A nanobody against a mycobacterial methyltransferase domain-containing protein

The target was a methyltransferase domain-containing protein from Mycobacterium: MPRSTTTSGNSAVTRDGSAVEIYRRMPSLGEIEQVQSLLVPNSSVLDLGAGTGRVADALASLGHRVTAVDDSPDMLAQICKARAVAARIEDLRLAETFDAVLLMSNLVNYPNAQLRRAMLATVAHHLSPTGRAVIQWAPPSLLASRPAGWTKSLPANGVEVTLTVHSNSGGITTGEFTLAADGQLWRQSLVLQRVSVATIRDELMAAGLGLTTAAPDSTRWLQVTSLPAAVR

The starting nanobody was: DVQLVESGGGLVQAGGSLRLSCAASGFSLSYYIMYWGRQAPGKGREWVSGISDDGSYKAYASSVKGRFTISRDNAKNTLYLQMNNLKPEDTALYYCARALISLFDLELYWGQGTQVTVSS

The two are predicted to dock like this:
Amino acid sequence: MPRSTTTSGNSAVTRDGSAVEIYRRMPSLGEIEQVQSLLVPNSSVLDLGAGTGRVADALASLGHRVTAVDDSPDMLAQICKARAVAARIEDLRLAETFDAVLLMSNLVNYPNAQLRRAMLATVAHHLSPTGRAVIQWAPPSLLASRPAGWTKSLPANGVEVTLTVHSNSGGITTGEFTLAADGQLWRQSLVLQRVSVATIRDELMAAGLGLTTAAPDSTRWLQVTSLPAAVR
Amino acid sequence: DVQLVESGGGLVQAGGSLRLSCAASGFSLSYYIMYWGRQAPGKGREWVSGISDDGSYKAYASSVKGRFTISRDNAKNTLYLQMNNLKPEDTALYYCARALISLFDLELYWGQGTQVTVSS
């Protein structure tokens, strides 16, 4: 699984601090700009699966009131500006709602439908009636386009990043993200389930959420609102 | 709408210089790692140079190192490639690209390209 949903109960990290180092060293990415473009200025924001807080702290610097949630103490220790909360996403029940709820890091593509539905329930619980959720996902066509042996490397900000697909069958893609820097190598195993647009829409609706994204298979960013109680 | 528009290409004699520009619109350049790539006739697209979002780190393909300089002006939302001591093998269609890097995707958005032709 990608980094944040399973770190407390999962040994995806190959070295002490390896997952923290990958996220700390992750090249500056347009994720911040893309998320910011979907938010109302000066919003209250709940960032579910915040990791090292790279996105959460950047949004706080842009004027948002950000609560960053991760179950890894080592990840949360990197957070400088957002309010850090240690919890598993599926268990979190704060007594507050937010203008925006973020569910990042392709967590909905983790191959556990029960966990996905539980995380969507957490999104729904914390979203104000007029709020917007932003869900980062790997679109089904993207995952389908990468057969076993697919690989891509880019030099980025003094590091080299490589993504490799090891297998792609039965709707499950397995692979590895590698970051090479300073004569060292960090690895993160990746296991992603292809989730169809119909499936994510149905699961959102079952949680009381409506998908508002016009072309969900063409974007990494799903936009989601609360459905009126009468629709449920 | 996200758009990248390259300019500054043309015909130049071997040993000459050109400066390419890449004007970005629909997004802020300052959030992205940017690349230059090129495609020579009958060949695949090749990475030429890259620059970090704040400009503090730059990298070059071995074939252009010491001759080409990448730079960016985030206030003008523009990327540049200064090409000096041009050789006939530098003849190609040059593209800029916006990179979005995440744990499961290395996404590149490419511009339309500008032609550079180096005559002997």

Every structure and binding effect described here was predicted by computation, and none was measured. Numbering is sequential along each chain and follows no antibody scheme.

In the starting model, the nanobody's CDR1 met a polar helical stretch of the target at G30, E33 and Q34, while CDR2 and the framework lay against target P155 to G158. CDR3 reached a hydrophobic surface including target Y23, M26, V161 and F177, and its D105 formed salt bridges with target R146 and R220. All mutations were in the nanobody, and each step was built on the running best and compared with it.

The first step was S28→T/S102→T. S28 hydrogen-bonded through its backbone to target E33, and S102 only grazed target E31 and F177. The pair was predicted to be beneficial and was kept. T28 retained the backbone bond, while T102 settled against target E31. Threonine's extra methyl may have improved the fit there, though neither mutation was tested alone.

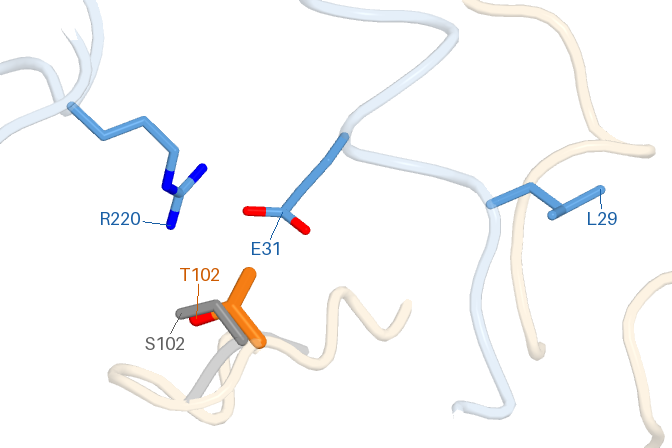
S102→T near target L29, E31 and R220, with the old side chain gray, the new one orange and target residues blue. These views use one predicted model apiece and draw its polar contacts as dashes; the text follows the consensus of the predictions, so the two can differ.

Next came L103→A, at a leucine resting against target Y23, M26, F177 and Q188. The predicted loss was large, and leucine stayed. The variant could not be placed reliably on the target; presumably alanine was too small to cover this largely hydrophobic patch.

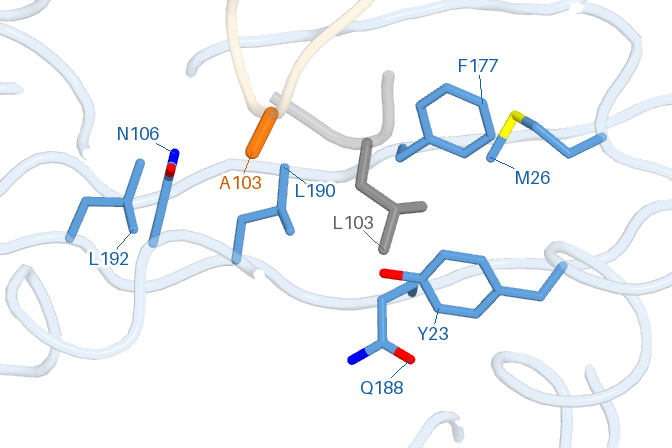
L103→A, laid onto the earlier design's pose, with target Y23, M26, F177 and Q188.

I33→W changed a CDR1 residue that touched target P27, A156 and N157. This variant was predicted to bind much more weakly and was dropped. Tryptophan hydrogen-bonded to the backbone of target P27 and contacted P27, S28 and V159, but nanobody Y32 lost its packing against target E33 and its bond to Q34. The bulky ring probably made its own contacts at its neighbour's expense.

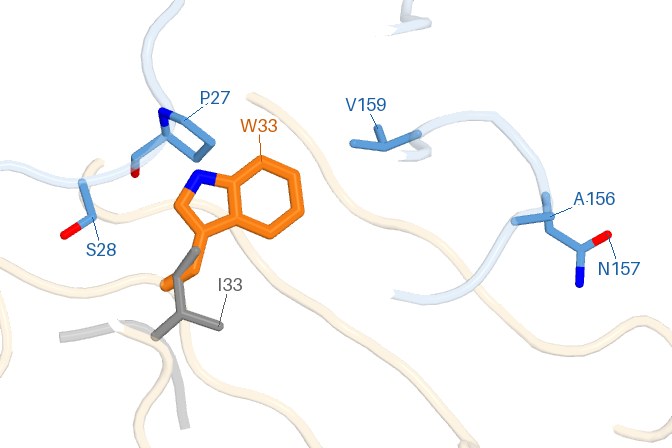
I33→W beside target P27, S28, A156, N157 and V159.

I101→L moved a branch in a side chain that lay against target P27, L154 and V161. It was predicted to destabilize the complex severely, so isoleucine remained. With no trustworthy bound model, the cause was uncertain, but because the two residues are isomers, shape seemed to matter beyond hydrophobicity.

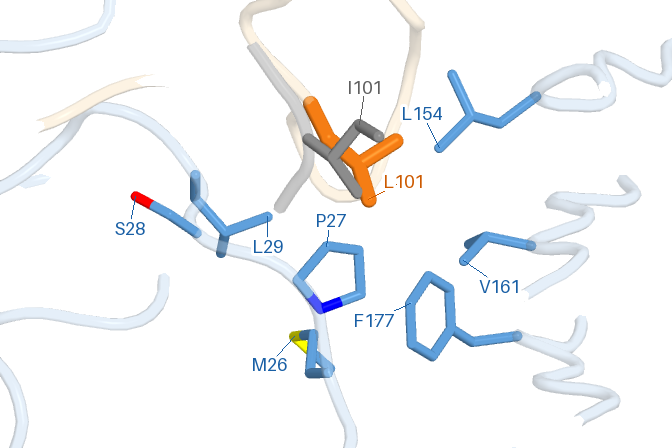
I101→L with target P27, L154, V161 and F177.

The following step was L103→Y/F104→L. L103 occupied the patch around target Y23 and F177, while F104 touched target S105, N106, L190 and L192 and bonded through its backbone to R146. The modelled interface deteriorated, and the pair was discarded. Y103 gained a hydrogen bond to target Q188 and a contact with R3 but left Y23; L104 kept the backbone bond and lay against target A138, L192 and R220. Nanobody Y32, I33 and Y35 also lost contacts. The new bond apparently did not repay the rearrangement, for which either mutation could have been responsible.

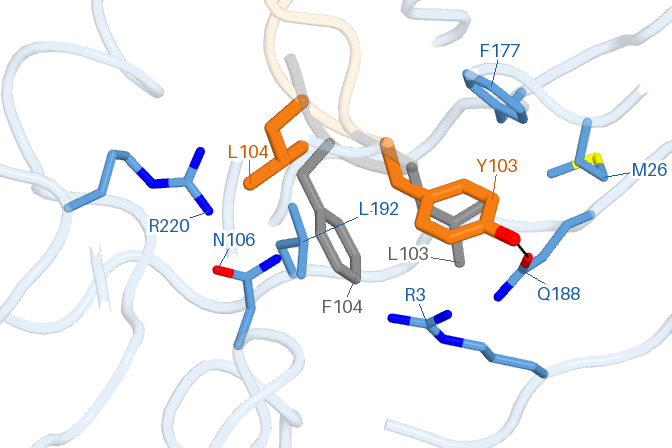
L103→Y/F104→L among target R3, M26, F177, Q188, L192 and R220.

R98→N/F104→K altered the same phenylalanine along with an arginine that just brushed target Q34. The result was a large predicted loss, leaving the running best unchanged. No dependable binding arrangement emerged. A charge near target L190 and L192 may have been costly, or R98 may have supported the CDR3 loop.

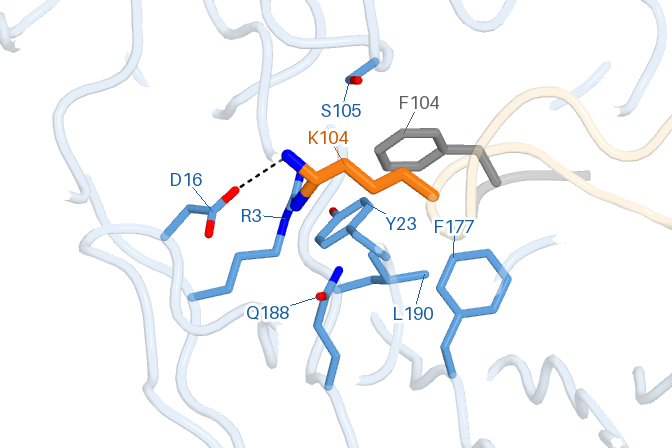
F104→K with target Y23, S105, F177 and L190.

In L106→I, the original leucine contacted target K152, S153, L154, V161, T162 and L163, with a backbone hydrogen bond to K152. The variant was predicted to bind more tightly and became the running best. Isoleucine kept that bond but touched only target K152, L154 and L163. Elsewhere, nanobody E107 gained packing against target R220, while I101 lost target L154 and F104 lost its bond to target R146. The contacts did not readily explain the gain; β-branching may have favored a slightly different loop conformation.

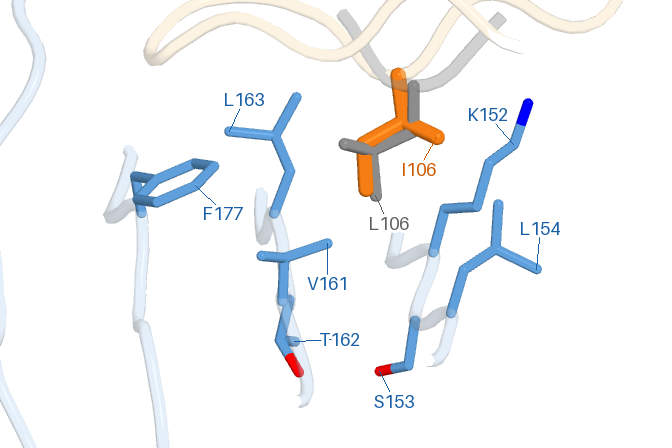
L106→I against target K152, L154, V161 and L163.

F104→W enlarged the ring lying against target S105, N106, L190 and L192. It was predicted to be neutral and was not adopted. Tryptophan retained those partners except N106, suggesting room for extra bulk but no reward for it.

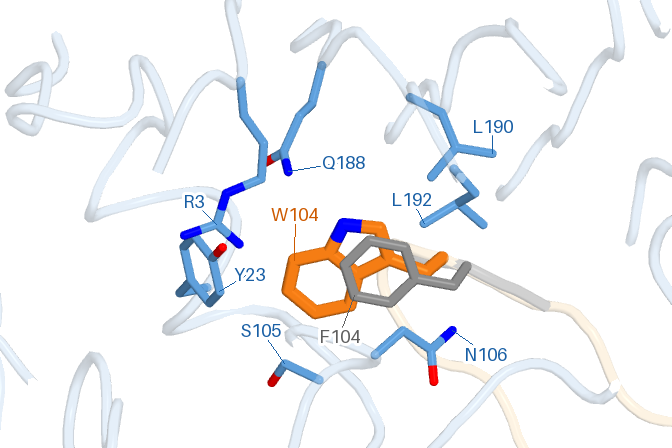
F104→W near target S105, N106, L190 and L192.

T102→F replaced the threonine that leaned on target E31. The modelled interface deteriorated sharply, and threonine was retained. Phenylalanine reached target R220 and W221 instead, and the nanobody shifted, separating its L100 from target E31 and its L103 from target Y23. The ring was probably too large for the original arrangement.

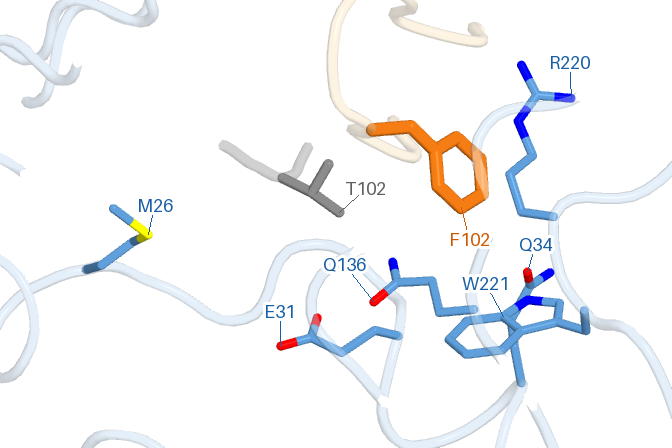
T102→F with target E31, Q34, R220 and W221.

The next step combined S30→N/Y31→V/I101→V/L108→Y. S30 skimmed target L29, and Y31 contacted target L29, I32 and E33 while bonding backbone to backbone with G30. I101 now touched target V161 and F177, and L108 touched target L154. Together the mutations were predicted to be strongly deleterious, and none was kept. The complex could not be modelled with confidence. Losing the Y31 ring or shortening I101 were plausible causes, but could not be separated from the other changes.

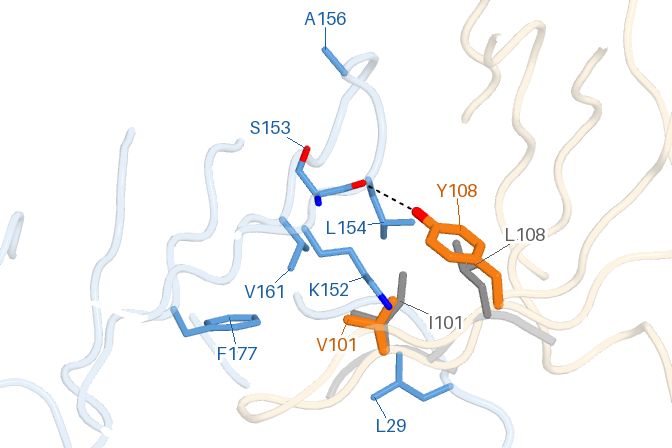
I101→V/L108→Y with target K152, L154, V161 and F177.

Another combination was D53→H/L103→M/F104→H/E107→D. D53 touched target L29; L103 met target I22, Y23, M26, F177 and Q188; F104 still lay against target S105, N106, L190 and L192; and E107 formed a salt bridge with target R220. This set was predicted to stabilize the complex and was carried forward. H53 and D107 preserved their predecessors' interactions, M103 kept all but target M26, and H104 touched only target S105. Nanobody L108 gained target K152. Removing a charge beside target L29 or shortening the salt-bridging side chain might have helped, but no single mutation could be credited.

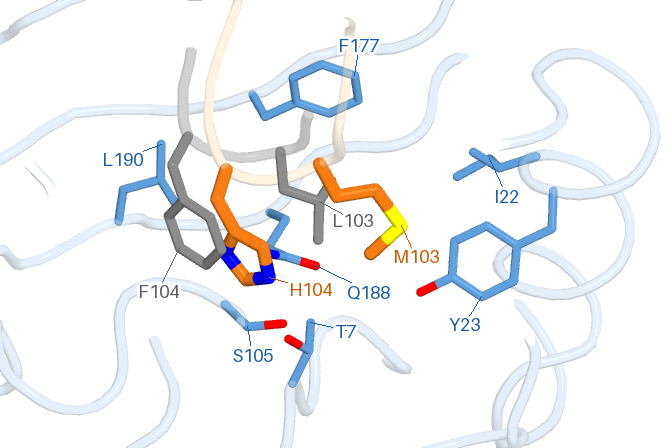
L103→M/F104→H among target I22, Y23, S105, F177 and Q188.

Y32→L changed a tyrosine that lay against target G30 and E33 and hydrogen-bonded to E33, Q34 and the G30 backbone. The variant was predicted to bind more weakly and was set aside. Leucine made only glancing contact with target L29 and G30, and nanobody T28 and Y31 lost their backbone bonds to the target, despite some new contacts in CDR3. Tyrosine's ring and hydroxyl likely held CDR1 against this polar helix.

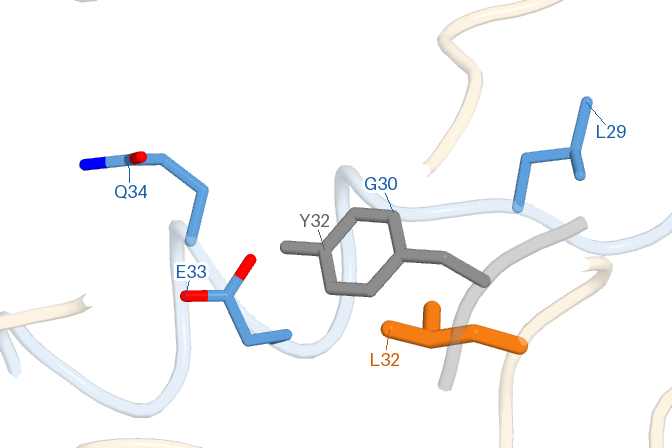
Y32→L beside target L29, G30, E33 and Q34.

In S52→Q/A59→F/R98→N/H104→N, the old S52 and R98 scarcely reached target N157 and Q34, respectively, while A59 touched target P155 and H104 touched target S105. A large predicted loss followed, and the running best stood. Q52 contacted target N157, F59 stayed on target P155, and N98 had no consistent partner. N104 hydrogen-bonded to target N106 and the S105 backbone, while nanobody M103 lost target Q188. These contacts did not account for so large a loss. R98→N had now appeared in two badly faring combinations, hinting at a structural role for the arginine without establishing one.

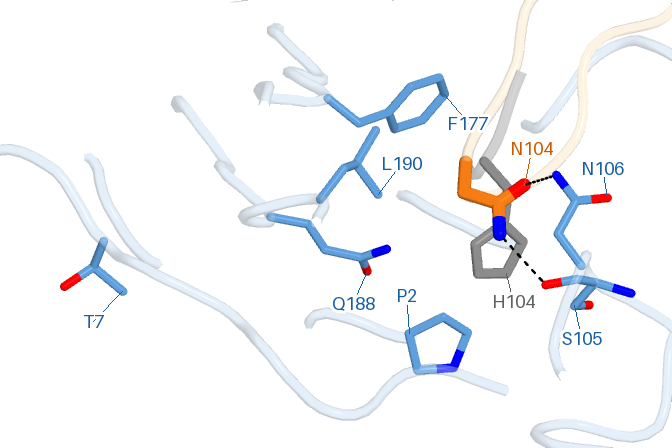
H104→N near target S105, N106 and L190.

M103→I exchanged the methionine lying against target I22, Y23, F177 and Q188. Predicted binding was essentially unchanged, so methionine stayed. Isoleucine retained all those partners but I22, consistent with a patch that accepted several medium-sized hydrophobic side chains.

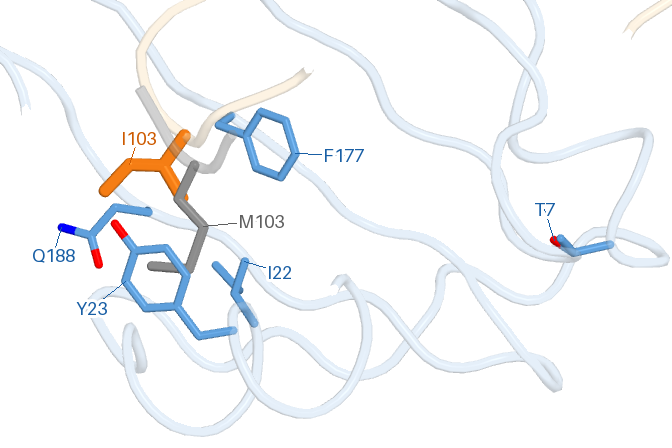
M103→I with target I22, Y23, F177 and Q188.

The best design overall carried S28→T/D53→H/S102→T/L103→M/F104→H/L106→I/E107→D. Its interface was modelled with confidence, and it was predicted to bind much more tightly than the start.

Its sequence was: DVQLVESGGGLVQAGGSLRLSCAASGFTLSYYIMYWGRQAPGKGREWVSGISHDGSYKAYASSVKGRFTISRDNAKNTLYLQMNNLKPEDTALYYCARALITMHDIDLYWGQGTQVTVSS

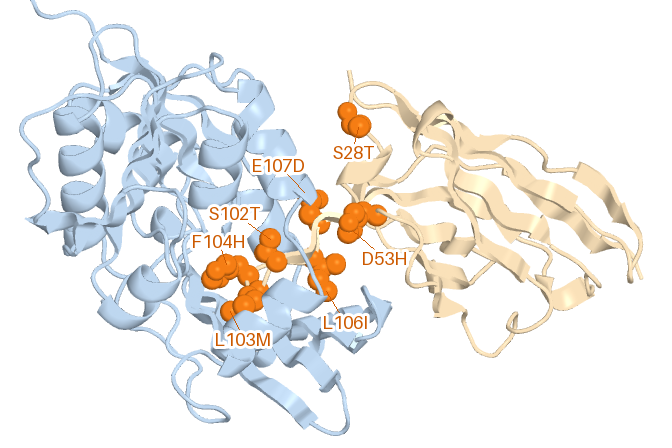
The whole final complex, with the target pale blue, the nanobody pale orange and side chains that differ from the start as orange spheres.

For this target, the predictions favored a polar CDR1 anchor together with a closely fitted hydrophobic CDR3. On the nanobody, that meant tyrosine at 32 for target G30, E33 and Q34, isoleucine over leucine at both 101 and 106, and a medium-sized hydrophobic residue at 103 for target Y23 and F177. A small residue such as threonine suited 102, while 104 accommodated phenylalanine, tryptophan or, in combination, histidine. Acidic residues at 105 and 107 paired with the target's R146 and R220 patch, although their charge was never tested by removal.

The predictions disfavored large aromatic rings at nanobody positions 33 and 102, alanine at 103 and leucine at 32, and gave more tentative grounds for leaving R98 alone. New contacts were a poor guide by themselves, especially when they displaced ones already in place.